This site asks a binder to solve two chemical problems at once: pairing with exposed charged side chains, mainly glutamates and a lysine, and fitting closely against small residues that offer little besides backbone and modest nonpolar surface. It belongs to an MDMPI C-terminal domain-containing protein from Streptomyces, and the binder is an antibody Fv. All structures and binding outcomes here are model predictions, so experiments might show something different.

Target sequence: MPESGHTWQKAFKGEPIEAAHVRLWTRGRVKHLDAPLIADELFVAVLGSGAEVIEMTLSTAGKRIRLTASGPEPLPLINSHGPGWMLVSGLADRVGLTTDECGLWAQLGTVR

Starting Fv: VH: QVQLVQSGAEVKKPGASVKVSCKASGYTSTDYIIHWVRQAPGQGLEWMGRIFFKFGITKYAPRLQDRVTMTRDTSTSTVYMELSSLRSEDTAVYYCARSYSGPMGYWGQGTTVTVSS VL: DVVMTQSPLSLPVTLGQPASISCKSSQSVQLRTGPNLLNWFQQRPGQSPRRLIYWASSRDSGVPDRFSGSGSGTDFTLKISRVEAEDVGVYYCMQSAFFPYTFGQGTRLEIK

Backbone model:
Amino acid sequence: MPESGHTWQKAFKGEPIEAAHVRLWTRGRVKHLDAPLIADELFVAVLGSGAEVIEMTLSTAGKRIRLTASGPEPLPLINSHGPGWMLVSGLADRVGLTTDECGLWAQLGTVR
Amino acid sequence: QVQLVQSGAEVKKPGASVKVSCKASGYTSTDYIIHWVRQAPGQGLEWMGRIFFKFGITKYAPRLQDRVTMTRDTSTSTVYMELSSLRSEDTAVYYCARSYSGPMGYWGQGTTVTVSS
Amino acid sequence: DVVMTQSPLSLPVTLGQPASISCKSSQSVQLRTGPNLLNWFQQRPGQSPRRLIYWASSRDSGVPDRFSGSGSGTDFTLKISRVEAEDVGVYYCMQSAFFPYTFGQGTRLEIK
């Protein structure tokens, strides 16, 4: 098999119950131990903007994993990133805002 | 079972303000969105705006943004919509609606606001 | 604003016959490459609106299976396979892809 370069994308309802579905969706696709938690926290952060739909993207290239959570509108300035964002920033190699500012992403590389 | 119960009918004069309440019950989560939609007599539906209850983050229709304010009271699980500088064209039934499995899955019973001189 | 155009605006139908309502948007209401953010509502005489369909084709719980939604991008259709007396009312499409959310003009379904 060539080096894996897959992208998966799924829209989730902007509801708290969907966070568990996001974790399961992530766990079913990659083995990185932190990935389901990071996906959950990204989803919850975008949910906090009042998004009614949140699109999750999971991409792989070799051992690198990129998770993105995007809503339909640019994210408002939310507080300086509560405990969930602190956790993501500490677990991921890199984090940031999407170019259209409608989403947040995290990049991870090494299995923990 | 989520229920949205709105305040009663209002009669107002032009230039006044009206504040309609929408109380959510049967659900204790604060992670919900309440929309306001109005319907003038014999007319269609007009989206006025929405509020994310947990943080009070609002988005208003541009046509109304100078006159509409949406707020919430976390202690009573109640959302308010206030429309100022009323005119006869604001006569309508005002609905609150909660997003659930997509937009506006649950609706309140409606509040009639009549603006007459 | 995204303009939603319904046709027909008045729809007389014989009981037991099918009915079809068209909704066209002035621009695509598909979220990036994800779901079509087009929703259908029914308002029976004297009642609050009730959602029938979300995301173009997902039927709400408790909505009879004679109701179905289809379409993508800018063109959408609500179908009723066999009209019943209780289906009398006004039907609205609404896009939830862009603020402000906008409704179609409504289609009044009546029994001949």

Numbering is sequential along each chain and follows no antibody scheme. In the starting model, the heavy chain covers target Pro16 and the stretch from Leu47 to Glu52, while the light chain lies over the strand residues Gln9, Ala11, Lys13, Val53 and Glu55. Each step makes one swap in the baseline, meaning the best design so far, and is ranked against it.

Logged light-chain Y54T, in the framework beside CDR-L2. Predicted affinity for the target: worsened. Tyr54 rests against target Lys13 and hydrogen-bonds to it, whereas the threonine variant cannot be placed with confidence. Threonine keeps a hydroxyl, but it probably lacks both the reach to use it and the flat face that suits lysine's long chain. Tyr54 stays.

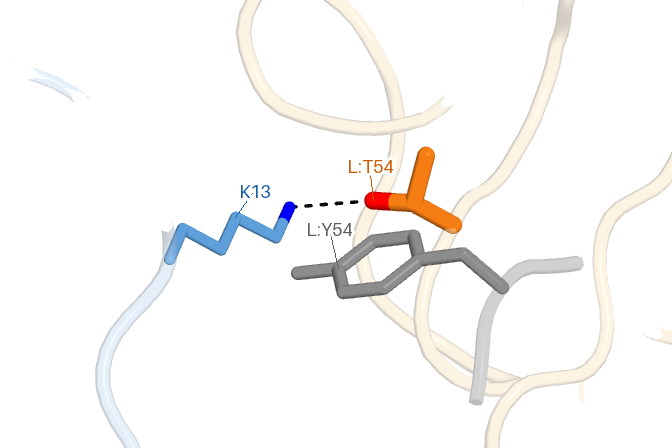
Light-chain Y54T beside target Lys13, with the old side chain in gray, the new one in orange and the target in blue. Dashes in these pictures mark polar contacts in a single prediction; only those that persist from model to model count as bonds in the text.

Predicted binding affinity following light-chain P35L, in CDR-L1, turns out far lower. Pro35 sits against target Ala11, and with leucine the model finds no reliable binding arrangement. Proline restricts the backbone while offering a compact nonpolar surface, so leucine may loosen the loop, crowd the strand, or both. The baseline is unchanged.

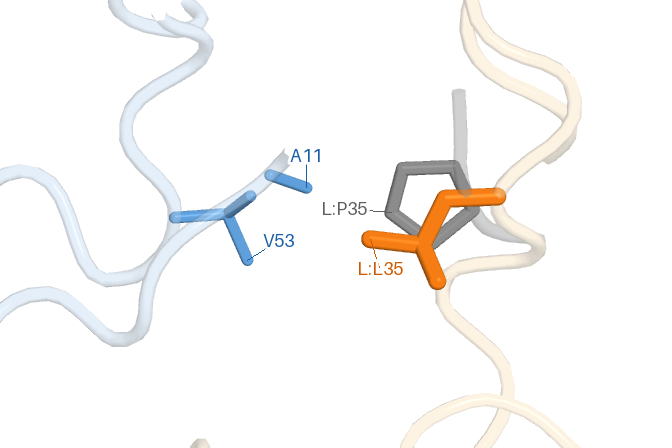
Light-chain P35L with target Ala11 and Val53.

The heavy-chain S101L variant in CDR-H3, set against the baseline, is predicted to be a much weaker binder. Ser101 nestles against target Lys13 and makes a backbone hydrogen bond to Glu15. Leucine's contacts are too uncertain to describe, but a branched, greasy side chain plausibly disrupts so close an approach to charged residues. Serine is kept.

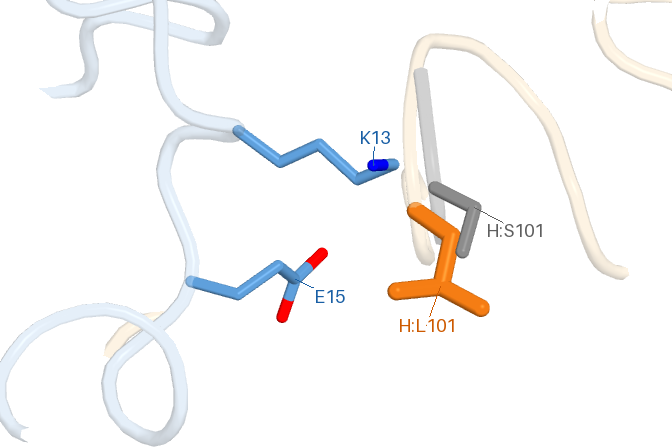
Heavy-chain S101L with target Lys13 and Glu15.

Logged light-chain G34R, in CDR-L1. Computed affinity: sharply worsened. Gly34 only grazes target Glu55. Arginine could in principle pair with that carboxylate, yet the variant yields no dependable complex. The loop may need glycine's small size or backbone freedom more than an extra charge, and the swap is dropped.

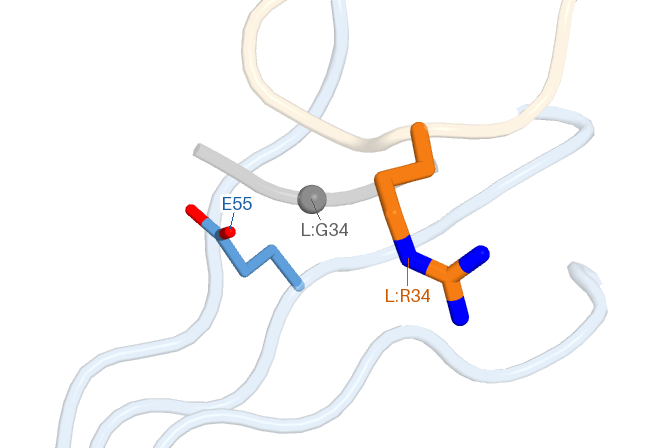
Light-chain G34R with target Glu55.

Modelled affinity following heavy-chain I57L, in CDR-H2, turns out higher. Ile57 merely brushes target Gly48, Ser49 and Pro76, while Leu57 settles against Ser49. The two side chains are isomers, so the likely benefit is shape: moving the branch outward lets the tip meet this shallow surface. Elsewhere, light-chain Arg32 gains a hydrogen bond to the backbone of target Ser70. Leu57 enters the baseline.

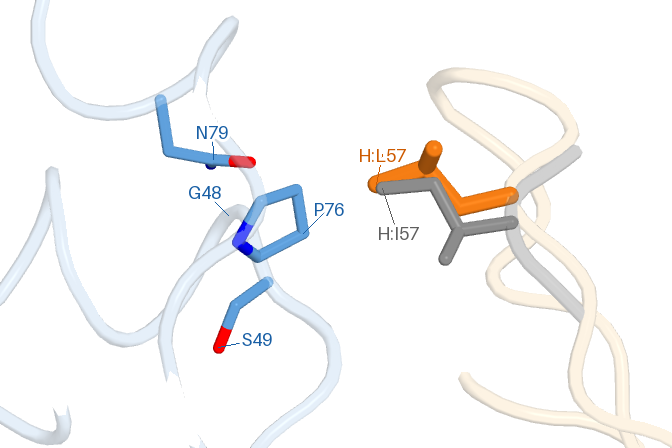
Heavy-chain I57L with target Gly48, Ser49, Pro76 and Asn79.

The heavy-chain S101K variant is expected to bind far more weakly than this baseline. Here Ser101 hydrogen-bonds to target Lys13 as well as touching it, and retains its backbone bond to Glu15. The lysine variant has no trustworthy placement. Repulsion from Lys13 may contribute, but since uncharged leucine also fares badly, excess bulk is the simpler shared explanation. Ser101 remains.

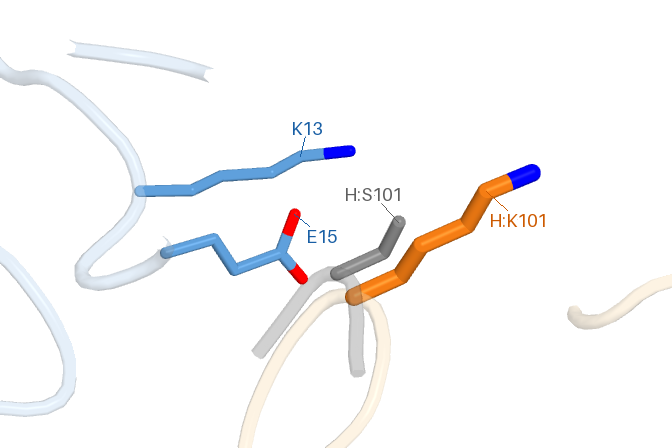
Heavy-chain S101K with target Lys13 and Glu15.

Logged light-chain F99I, in CDR-L3. Predicted affinity: worsened. The Phe99 ring lies against target Glu73, which isoleucine hardly reaches, suggesting that a longer, broader side chain is needed. Heavy-chain Arg50 picks up a hydrogen bond to the target's Gly50 backbone, while light-chain Arg32 loses its bond to Ser70. The baseline keeps phenylalanine.

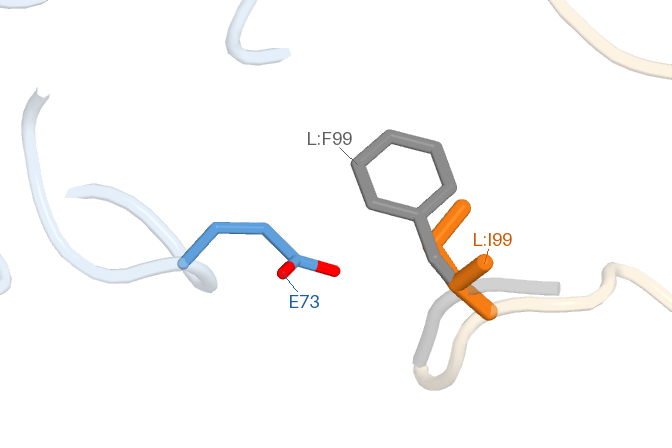
Light-chain F99I with target Glu73.

Computed affinity following light-chain R32Y, in CDR-L1, turns out much lower. Arg32 forms a salt bridge with target Glu55 and hydrogen-bonds to the backbone of Ser70 and Gly71. The tyrosine variant gives no convincing bound structure. A neutral, rigid ring is presumably a poor substitute for a flexible cation that donates hydrogen bonds in several directions, and the swap is set aside.

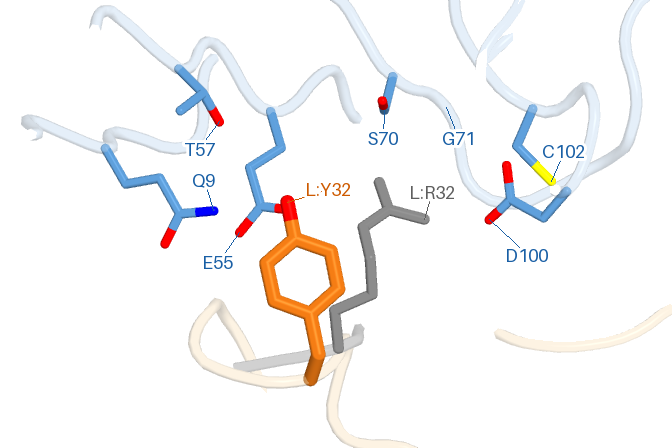
Light-chain R32Y, laid onto the earlier design's pose, with target residues including Glu55, Ser70, Gly71 and Asp100.

The light-chain R32G variant, set against the baseline, is also a far weaker binder in the model. Glycine removes the side chain that reaches target Glu55 and the nearby backbone, and again the complex is uncertain. With a large and a minimal replacement both doing poorly, the loss of arginine's own chemistry is the likelier cause than crowding. Arg32 stays.

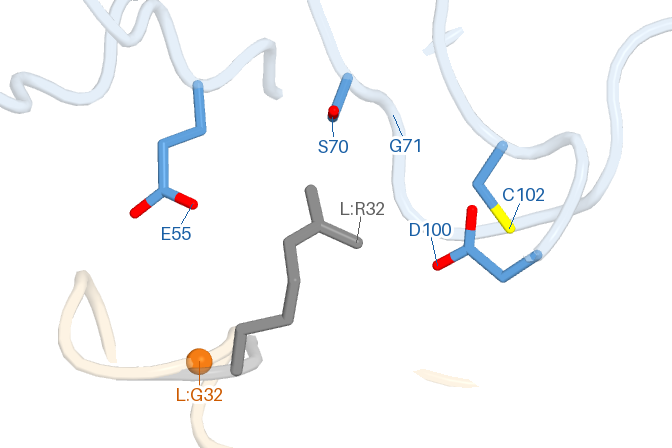
Light-chain R32G with target residues including Glu55, Ser70, Gly71 and Asp100.

Logged heavy-chain D31Y, in CDR-H1. Predicted affinity: improved. Asp31 touches target Pro16, and Tyr31 keeps that contact while extending to Leu47. Both are nonpolar helix residues, so an aromatic ring probably covers them better than a short carboxylate that is costly to take out of water. Tyr31 is carried forward with Leu57.

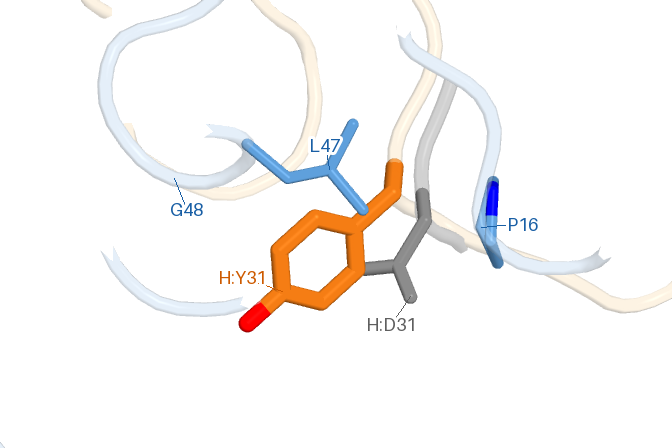
Heavy-chain D31Y with target Pro16, Leu47 and Gly48.

Expected affinity following heavy-chain I33N, also in CDR-H1, turns out higher. Ile33 leans on target Gly50 and Glu52 without offering either a polar partner. Asn33 still touches Glu52 and now hydrogen-bonds to it and to the Gly50 backbone. Satisfying these groups appears to outweigh a lost contact between heavy-chain Phe55 and target Ile78. Asn33 joins the baseline.

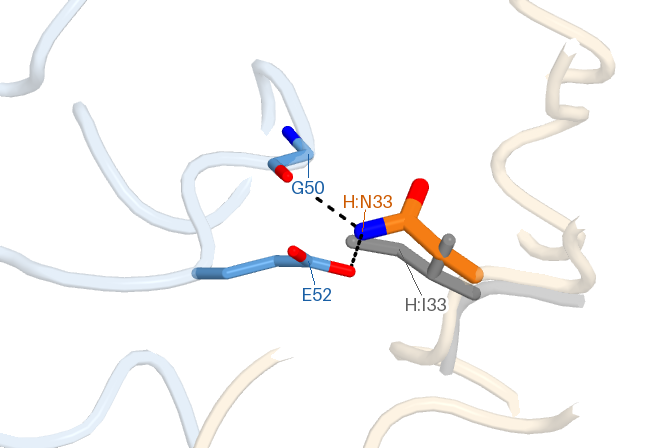
Heavy-chain I33N with target Gly50 and Glu52.

The heavy-chain N33R variant is predicted to bind about as well as the baseline. In place of asparagine's hydrogen bonds, arginine makes a salt bridge with target Glu52, bonds to the Gly14 backbone and lies along Gly50, Ala51 and Glu52. However, light-chain Tyr101 loses its hydrogen bond to Glu52, and heavy-chain Lys59 its salt bridge with target Glu73. Gains and losses seem to cancel, and Asn33 is retained.

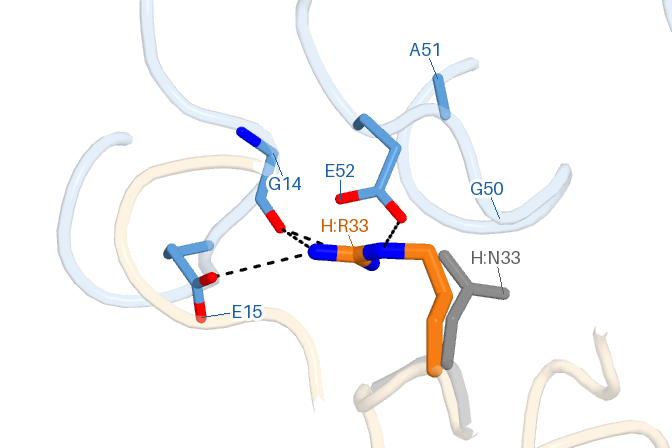
Heavy-chain N33R with target Gly14, Glu15, Gly50, Ala51 and Glu52.

Logged heavy-chain G102F, in CDR-H3. Modelled affinity: worsened. Gly102 has no consistent contact with the target, whereas phenylalanine presses against Lys13, Glu52 and Val53. Meanwhile, the hydrogen bond from heavy-chain Ser101 to target Lys13 disappears, as does the salt bridge from heavy-chain Lys59 to target Glu73. The ring may be covering charged groups while disturbing their polar partners. Glycine stays.

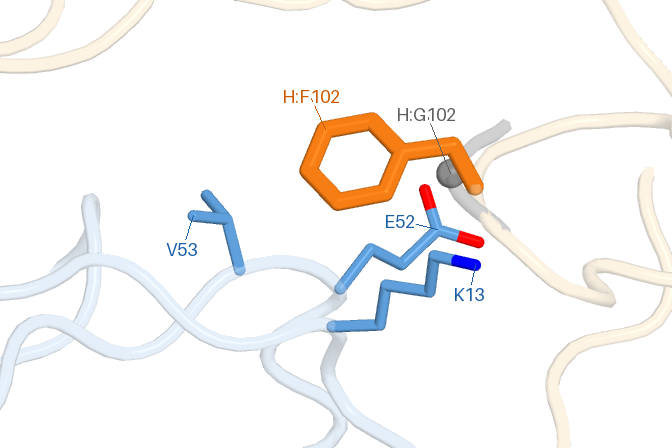
Heavy-chain G102F with target Lys13, Glu52 and Val53.

Predicted affinity following light-chain F99Y turns out essentially unchanged. Tyrosine rests on target Glu73 just as phenylalanine does, and its hydroxyl adds no evident bond. Together with the isoleucine result, this points to the aromatic ring as the useful feature. Phe99 remains in the baseline.

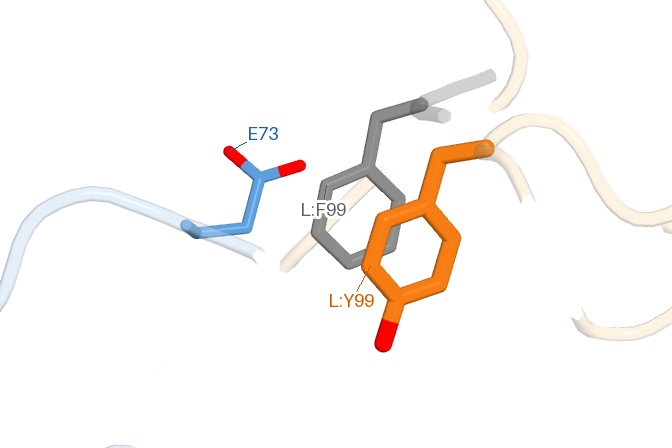
Light-chain F99Y with target Glu73.

The light-chain G34R variant, now made on the current baseline, is computed to be a weaker binder. Gly34 makes no steady contact here, while Arg34 reaches target Gln9 and light-chain Arg32 gains a contact with target Glu55. These additions do not explain the decline. As in the earlier step with this swap, a loop preference for glycine is possible. The swap is not kept.

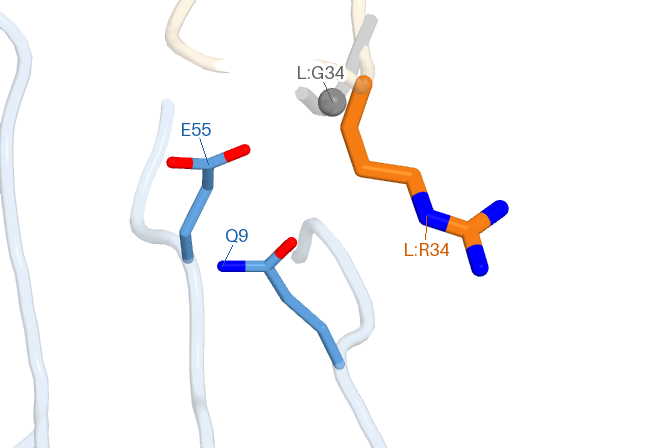
Light-chain G34R with target Gln9 and Glu55.

The best design overall carries heavy-chain I57L, D31Y and I33N, with the light chain unchanged. Its predicted binding ranks far above that of the start, and its modelled interface is moderately confident.

Final Fv: VH: QVQLVQSGAEVKKPGASVKVSCKASGYTSTYYNIHWVRQAPGQGLEWMGRIFFKFGLTKYAPRLQDRVTMTRDTSTSTVYMELSSLRSEDTAVYYCARSYSGPMGYWGQGTTVTVSS VL: DVVMTQSPLSLPVTLGQPASISCKSSQSVQLRTGPNLLNWFQQRPGQSPRRLIYWASSRDSGVPDRFSGSGSGTDFTLKISRVEAEDVGVYYCMQSAFFPYTFGQGTRLEIK

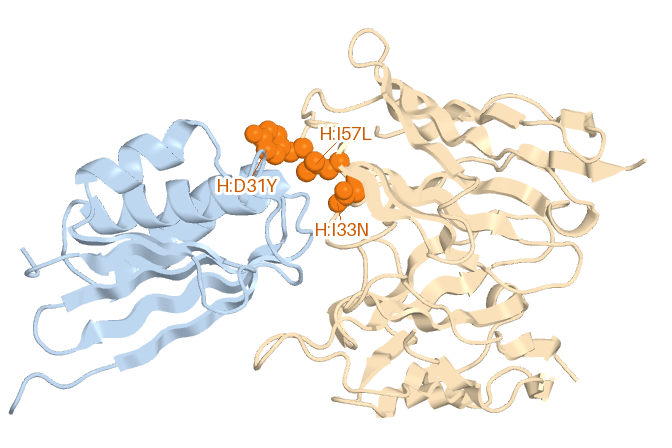
The whole final complex, with the target in pale blue, the binder in pale orange and the side chains that differ from the start as orange spheres.

The predictions favor polar partners for the target's charged groups. Target Glu52 takes hydrogen bonds from heavy-chain Asn33, His35 and Ser99 and from light-chain Tyr101. At heavy-chain position 33, asparagine outranks isoleucine, and arginine does about as well as asparagine. Target Lys13 is held by the small heavy-chain Ser101 and by light-chain Tyr54 and Trp55. Target Glu73 pairs with heavy-chain Arg50 and Lys59 and suits an aromatic ring, phenylalanine or tyrosine, at light-chain position 99.

On the uncharged surfaces, the predictions favor a close fit: heavy-chain Tyr31 over target Pro16 and Leu47, heavy-chain Phe52, Phe55 and Leu57 along target Gly48 to Gly50, light-chain Pro35 on target Ala11, and light-chain Leu31 and Leu37 on target Val53. Light-chain Arg32 is strongly preferred to tyrosine or glycine, although its earlier contacts are not steady features of the final model.

The swaps to avoid, by these predictions, are those that enlarge heavy-chain Ser101, put bulk at heavy-chain Gly102 or light-chain Gly34, replace light-chain Pro35 with leucine, or remove the rings at light-chain positions 54 and 99. Added contact appears to help most when its chemistry matches the target and the surrounding polar bonds stay intact.